Target, a four helix bundle protein from Saprospirales: MNPDSIERLKNRFKIWAVETIKFARNLPRDEEYMILRKQMIRSASGGAANYRAACRSKSDRDFINKLKIVEEEIDETMFWIEMIDMLRDEERYKNESVYREANELLSITIASIITTRKRLARLPS

Starting antibody Fv, with heavy (H:) and light (L:) chains each numbered sequentially: VH: EVQLVQSGAEVKKPGESLKISCKGSGYDFDSLVMGWVRQMPGEGLEWLGIILPFDDETKYSPSFQGQVTISVDKSINTAYLHWSSLKASDTAMYFCARSMFFGVSGSGWYFTFGPWGQGTLVTVSS VL: EIQMTQSPSTLSASVGDRVTITCRASQSVKYVTAWYQQKPGKAPKLLIYKTDFKMSGVPSRFSASGSGTEFTLTISGLQPDDFATYYCQQGDDLLVAFGQGTKVEIK

Here is the predicted structure of the unmutated complex.
């Protein structure tokens, strides 16, 4: 993998996590939104931190396992945003840049898993 | 936003080689997943293959394995579709498109195409 | 390998009509479908992915559903801009299959 590409992607995840925190700060202060805010911040931060940890993995198998955690954290962040839209019976928050970026990072994470699985399948045992 | 600009139309004879290009901008090209789709005159869409990011690993449609080569030059943010020896049956419109992956239930994945390049018409005739 | 069959191949309709396009997989798929619109001389445009998720800017008159082997695209209240060819797409892991297309024409 290209080291420069890895560093750019780590930074992209970090930026996305920070933007998600900023997004969460602006949610309504009602108790249900404060609960979702907390969950959203945890999962977005977890996604970025786990991607960084995946880049230090010991093997392709370890990398895949860690990327599956990243995949779950991104999907969970998207789920919290979808719940907010359902609470207001609108699609306002799914149109936000943090949701679109989450979808992009999810796609890249899946593609990285696929690429690594193909590489692992080619290696002699 | 991703923008894809393809090379211009080509008129070739059977047996000639050809390389058509798709230049991407507005995105980090190293993480961009690119695919190629063929459309023969008056017909539908046929998937040719994709190039996966980072390793530049390719996955070809079984129908096109060995008939065309997909490659990338990351230094100029460009993907290629290459024929070593064209046939008349290669006459078609060729689109590049960004591929995007989605997780589905279980451990499965699928992908879609968009945005698309404007298309490159390749005409192969004697 | 999954084969996708669309019906009908051609559909004649008037502005305001409700039209339904069906896409059938040769075997039960574990995944979802996507739908594309293509106008003559243009690249296809992704309308719907994950079976029923609409792309940004797709009009509310478009909807889709399905599971197993059968998937549908519905246009409620057909507009002049909707006369085009429509393709369904399935994938199973890294394999992609398009339907043969459905041309929606002015009656």
């Amino acid at each position: 993998m290209n080291p420069d590409s890895i560093e750019r992607l780590k930074n992209r995840f970090k930026i996305w996590a920070v933007e998600t925190i900023k997004f969460a700060r602006n949610l309504p202060r009602d108790e249900e939104y404060m609960i979702l805010r907390k969950q959203m911040i945890r999962s977005a931060s977890g996604g970025a931190a786990n991607y960084r940890a995946a880049c230090r993995s010991k093997s392709d198998r370890d990398f895949i396992n860690k990327l599956k955690i990243v995949e779950e954290e991104i999907d969970e962040t998207m789920f919290w945003i979808e719940m907010i839209d359902m609470l207001r019976d609108e699609e306002r928050y799914k149109n936000e840049s943090v949701y679109r970026e989450a979808n992009e990072l999810l796609s890249i994470t899946i593609a990285s898993i696929i690429t690594t699985r193909k590489r692992l399948a080619r290696l002699p045992s | 936003e991703v923008q894809l600009v393809q090379s211009g139309a080509e008129v070739k004879k059977p047996g000639e080689s050809l390389k058509i290009s798709c230049k991407g901008s507005g995105y980090d090209f190293d993480s961009l997943v690119m695919g190629w789709v063929r459309q023969m005159p008056g017909e539908g869409l046929e998937w040719l293959g994709i190039i996966l990011p980072f390793d530049d690993e390719t996955k070809y449609s079984p129908s096109f394995q060995g008939q065309v080569t997909i490659s990338v030059d990351k230094s100029i943010n460009t993907a290629y579709l290459h024929w070593s020896s064209l046939k008349a049956s290669d006459t078609a419109m060729y689109f590049c498109a960004r591929s995007m992956f989605f997780g589905v239930s279980g451990s499965g994945w699928y992908f879609t195409f968009g945005p698309w390049g404007q298309g490159t018409l390749v005409t192969v005739s004697s | 390998e999954i084969q996708m069959t669309q019906s009908p191949s051609t559909l004649s309709a008037s502005v305001g009509d409700r039209v339904t396009i069906t896409c059938r997989a040769s075997q039960s798929v574990k995944y979802v479908t996507a739908w594309y619109q293509q106008k003559p001389g243009k690249a296809p445009k992704l309308l719907i992915y994950k079976t029923d998720f609409k792309m940004s800017g797709v009009p509310s008159r478009f909807s889709a559903s399905g599971s197993g082997t059968e998937f549908t695209l519905t246009i409620s209240g057909l507009q002049p801009d909707d006369f085009a060819t429509y393709y369904c797409q399935q994938g199973d892991d890294l394999l992609v299959a398009f339907g043969q297309g459905t041309k929606v024409e002015i009656k």

All structures and binding effects described here are computed predictions, not measurements.

## Variant 1

Q: Is L to I at position H:52 tolerated without loss of affinity?

A: No, predicted affinity falls, so the starting sequence remains the working design. In CDR-H2, leucine rests against target I114 and K118, whereas isoleucine meets A111 instead. Both are hydrophobic, so shape probably matters.

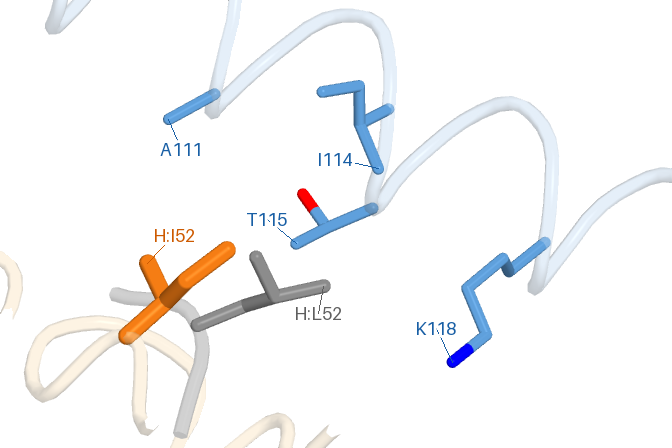
L (gray) to I (orange) at position H:52, with target A111, I114, T115 and K118 in blue. Dashes in these pictures mark polar contacts in a single prediction; the text follows the consensus of the predictions, so the two can differ.

## Variant 2

Q: In the model, does Y to P at position H:27 tighten or loosen the complex?

A: Neither appreciably, and tyrosine stays. Proline gives up this CDR-H1 residue's hydrogen bonds to target R12 and E104, but a new salt bridge between H:D28 and target R12 may compensate.

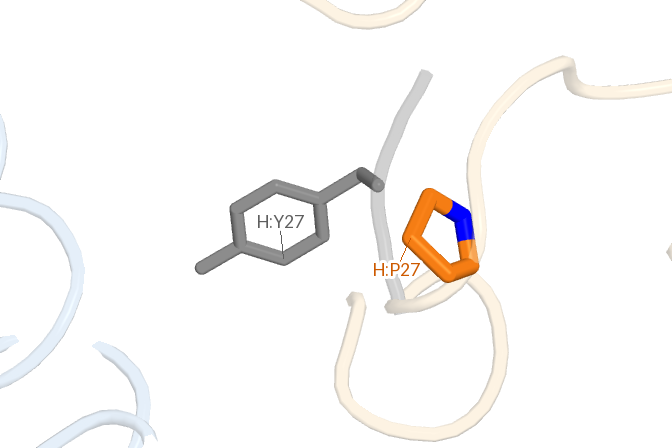
Y to P at position H:27, with the old binder laid onto the new pose and no target residue close enough to draw.

## Variant 3

Q: Does D to R at position H:55 make a worse binder than the working design?

A: Yes, it is predicted to be far worse and is dropped. The CDR-H2 aspartate forms a salt bridge with target R119. Arginine finds other contacts, including a hydrogen bond to target T116, but puts a positive charge beside R119, and the pose shifts. Repulsion is a likely cause.

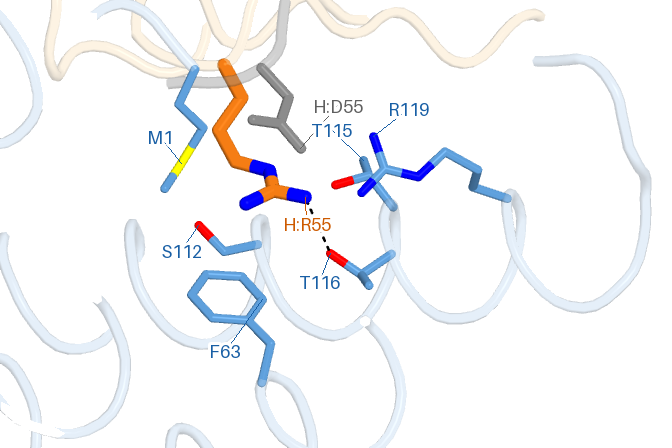
D to R at position H:55 near target M1, F63, T116 and R119, with the old binder laid onto the new pose.

## Variant 4

Q: Does G to S at position H:103 make a weaker or stronger partner for the target?

A: Stronger, the model suggests, and this becomes the working design. Glycine in CDR-H3 only grazes target I110, while serine hydrogen-bonds to target E71, plausibly because its small hydroxyl suits the carboxylate. Elsewhere, H:F101 settles against target S107 and H:L52 loses target K118.

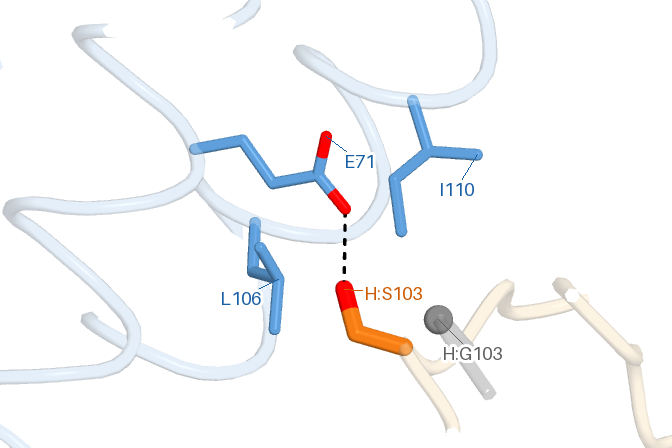
G to S at position H:103, with target E71, L106 and I110.

## Variant 5

Q: Would the antibody bind better or worse after L to N at position H:52?

A: Worse, by prediction, so leucine stays. Its contacts, now with target A111 and I114, give way to a hydrogen bond with target T115. That polar link apparently cannot replace the nonpolar packing.

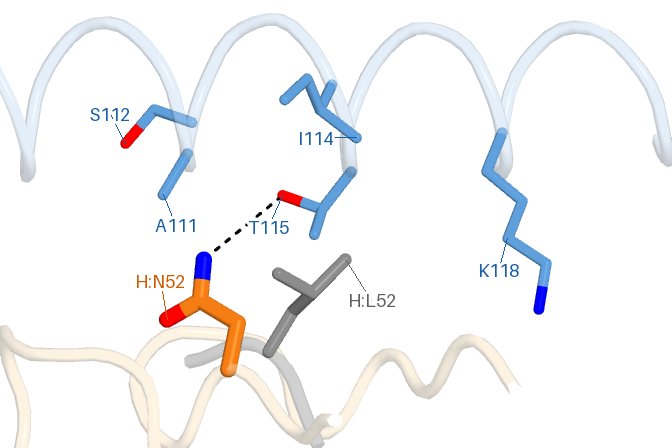
L to N at position H:52, with target A111, I114 and T115.

## Variant 6

Q: Is V to F at position H:33 tolerated without loss of affinity?

A: Yes, predicted affinity is about unchanged, though the substitution is not kept. Valine in CDR-H1 scarcely reaches target A111, while phenylalanine lies against both A111 and I114. The pose shifts and contacts rearrange, perhaps cancelling any gain.

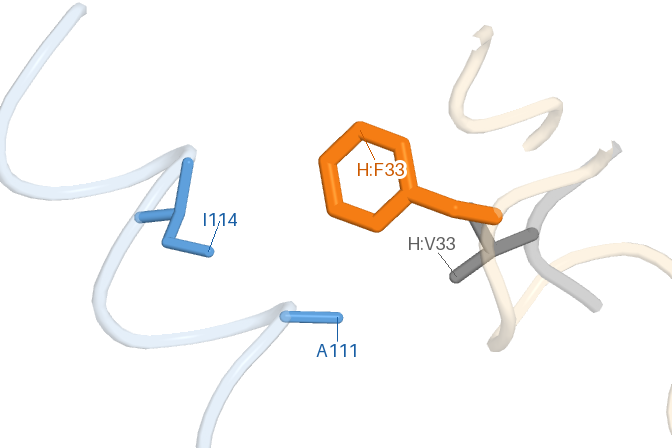
V to F at position H:33, with target A111 and I114.

## Variant 7

Q: In the model, does E to D at position H:57 tighten or loosen the complex?

A: It tightens the modelled complex and joins H:S103 in the working design. Glutamate in CDR-H2 touches target K118 but pairs its charge with R122. Aspartate instead forms a salt bridge with K118 and a hydrogen bond to target T115, which H:F54 now also contacts. The shorter acid seems better placed for these partners.

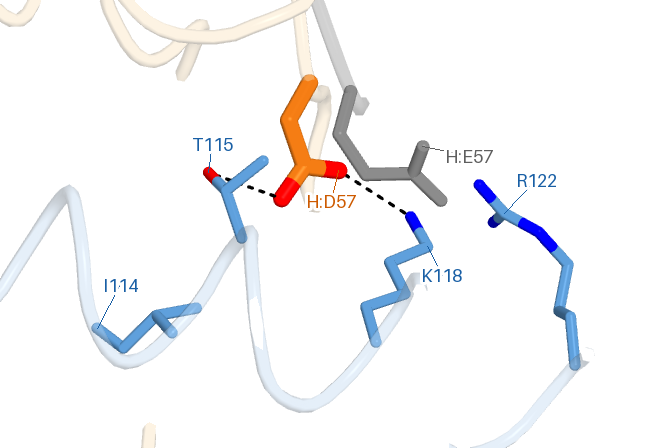
E to D at position H:57, with target T115, K118 and R122.

## Variant 8

Q: Does L to F at position H:32 make a worse binder than the working design?

A: Yes, far worse in the model, and it is discarded. This CDR-H1 leucine has no lasting target contact. Phenylalanine reaches target E104, while H:Y27 loses its hydrogen bonds. Variants 2 and 6 tolerate that loss, so the contacts leave the large drop unexplained.

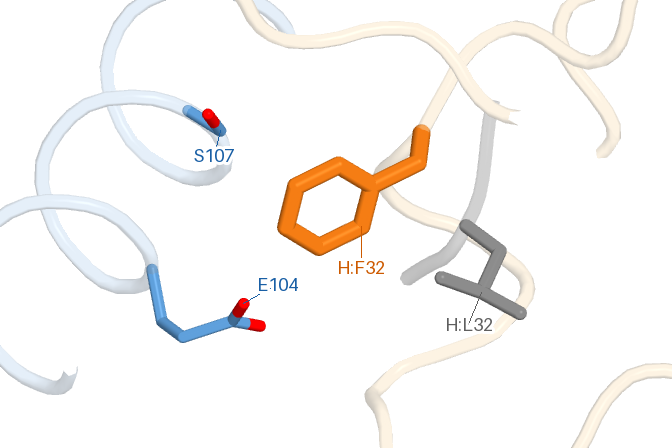
L to F at position H:32 near target E104 and S107, with the old binder laid onto the new pose.

## Variant 9

Q: Does L to D at position H:52 make a weaker or stronger partner for the target?

A: Much weaker, as computed, so leucine remains. Aspartate gains a hydrogen bond to target T115 and a salt bridge with K118 but abandons A111 and I114. A charge beside this nonpolar patch may cost more in lost hydration than the new bonds repay.

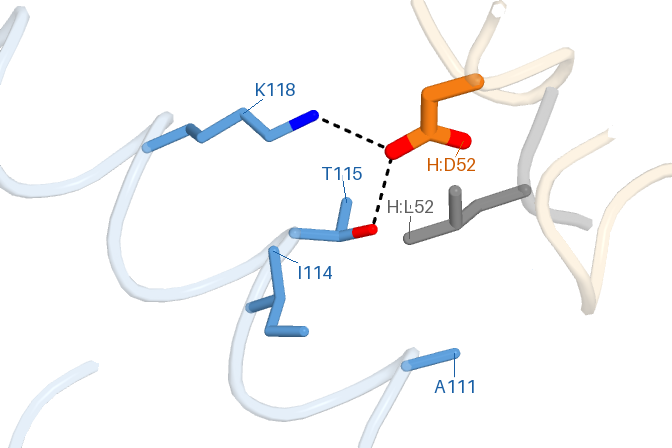
L to D at position H:52, with target A111, I114, T115 and K118.

## Variant 10

Q: Would the antibody bind better or worse after F to L at position H:102?

A: Worse, the model indicates, and phenylalanine is retained. The CDR-H3 ring only brushes target N103 and I110, and leucine brushes just I110. Such faint contacts do not readily explain the decline.

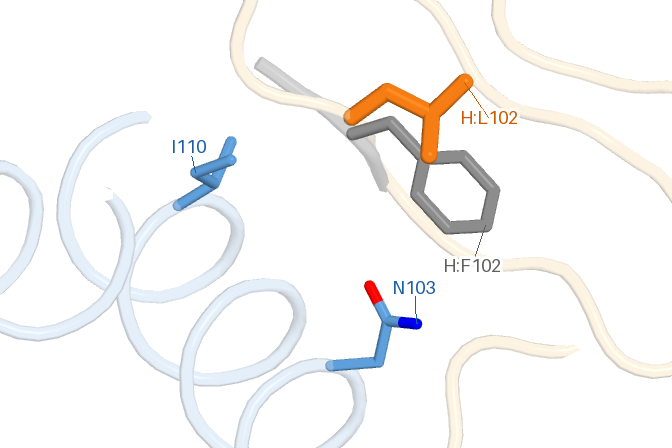
F to L at position H:102, with target N103 and I110.

## Variant 11

Q: Is S to L at position H:31 tolerated without loss of affinity?

A: No, predicted affinity drops sharply, so serine stays. Leucine keeps serine's contact with target I108 and adds M1. Nearby, H:D28 and H:L32 gain contacts while H:Y27 loses its hydrogen bonds. The extra bulk may disturb CDR-H1, though the contacts give no clear cause.

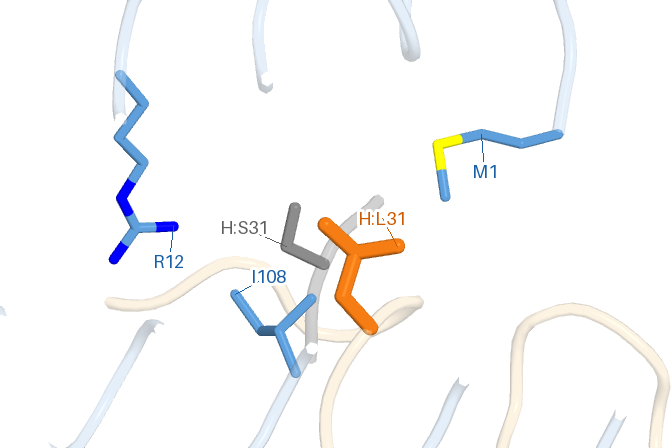
S to L at position H:31, with target M1, R12 and I108.

## Variant 12

Q: In the model, does P to W at position H:53 tighten or loosen the complex?

A: It greatly loosens the modelled complex and is set aside. Proline lightly touches target M1 and A111. Tryptophan finds no stable contact, and neighbouring H:F54 loses target I108. The compact, rigid proline may hold CDR-H2 in shape.

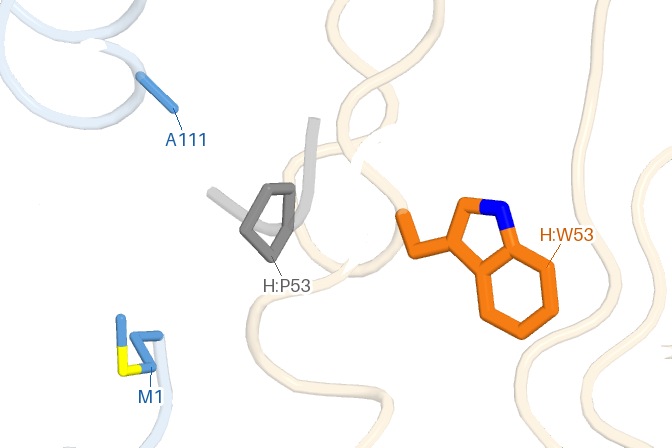
P to W at position H:53, with target M1 and A111.

## Variant 13

Q: Does F to I at position H:101 make a worse binder than the working design?

A: Yes, it is expected to bind less well and is not adopted. Both residues make a backbone hydrogen bond from CDR-H3 to target S107 and lie against S107, I110 and A111. Only phenylalanine extends to target I114, which probably accounts for the difference.

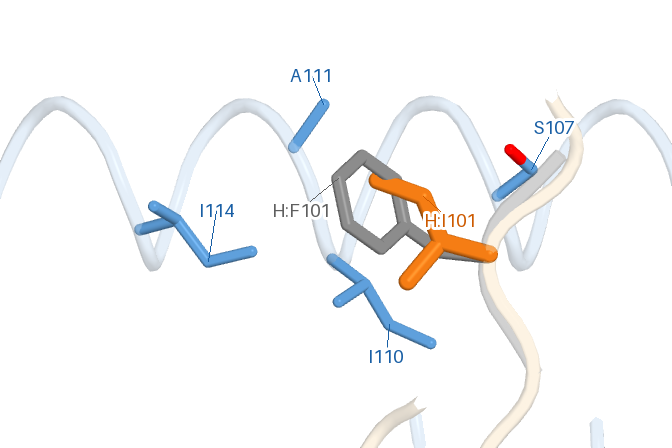
F to I at position H:101, with target S107, I110, A111 and I114.

## Variant 14

Q: Does L to Y at position H:52 make a weaker or stronger partner for the target?

A: Far weaker, by prediction, and the working design stands. Tyrosine preserves contact with target A111 and I114 and adds T115, while H:Y27 loses its hydrogen bonds. Touching the patch thus seems insufficient. Together with isoleucine, asparagine and aspartate, this suggests that the site needs leucine's size and shape as well as its hydrophobicity.

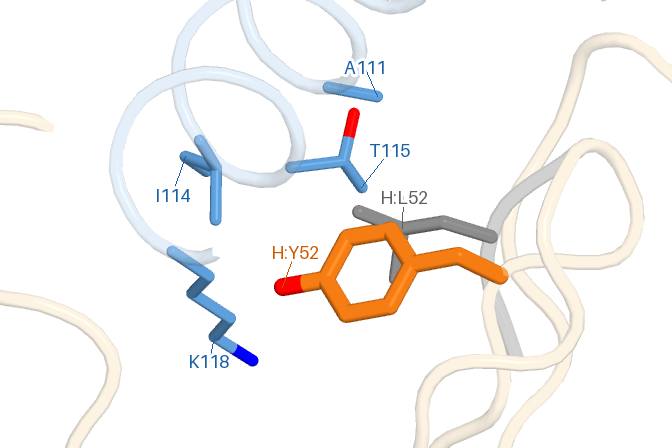
L to Y at position H:52, with target A111, I114, T115 and K118.

## The resulting design

The best design combines G to S at position H:103 with E to D at position H:57 and is predicted to bind far better than the start: VH: EVQLVQSGAEVKKPGESLKISCKGSGYDFDSLVMGWVRQMPGEGLEWLGIILPFDDDTKYSPSFQGQVTISVDKSINTAYLHWSSLKASDTAMYFCARSMFFSVSGSGWYFTFGPWGQGTLVTVSS VL: EIQMTQSPSTLSASVGDRVTITCRASQSVKYVTAWYQQKPGKAPKLLIYKTDFKMSGVPSRFSASGSGTEFTLTISGLQPDDFATYYCQQGDDLLVAFGQGTKVEIK

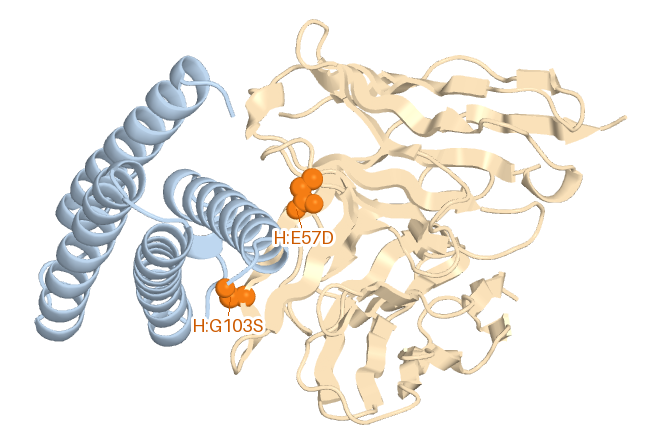
The whole final complex, with the target pale blue, the binder pale orange and the side chains that differ from the start as orange spheres.

## What this target wants

The predictions favor a hydrophobic centre, with H:L52, H:F54, H:F101, H:W109 and L:L94 covering the helical surface around target I108, I110, A111 and I114. Leucine is preferred at H:52 and phenylalanine at H:101 and H:102.

Around that centre, they favor a small hydroxyl at H:103 for target E71, a short acid at H:57 for target T115 and K118, and an acid at H:55 for target R119. Salt bridges from H:D28 and H:D30 to target R8, and from H:R98 to target E104, are also modelled, though those positions are untested.

They disfavor a positive charge at H:55, polar or reshaped side chains at H:52, and added bulk at H:31, H:32 or H:53, even when a substitution brings new contacts.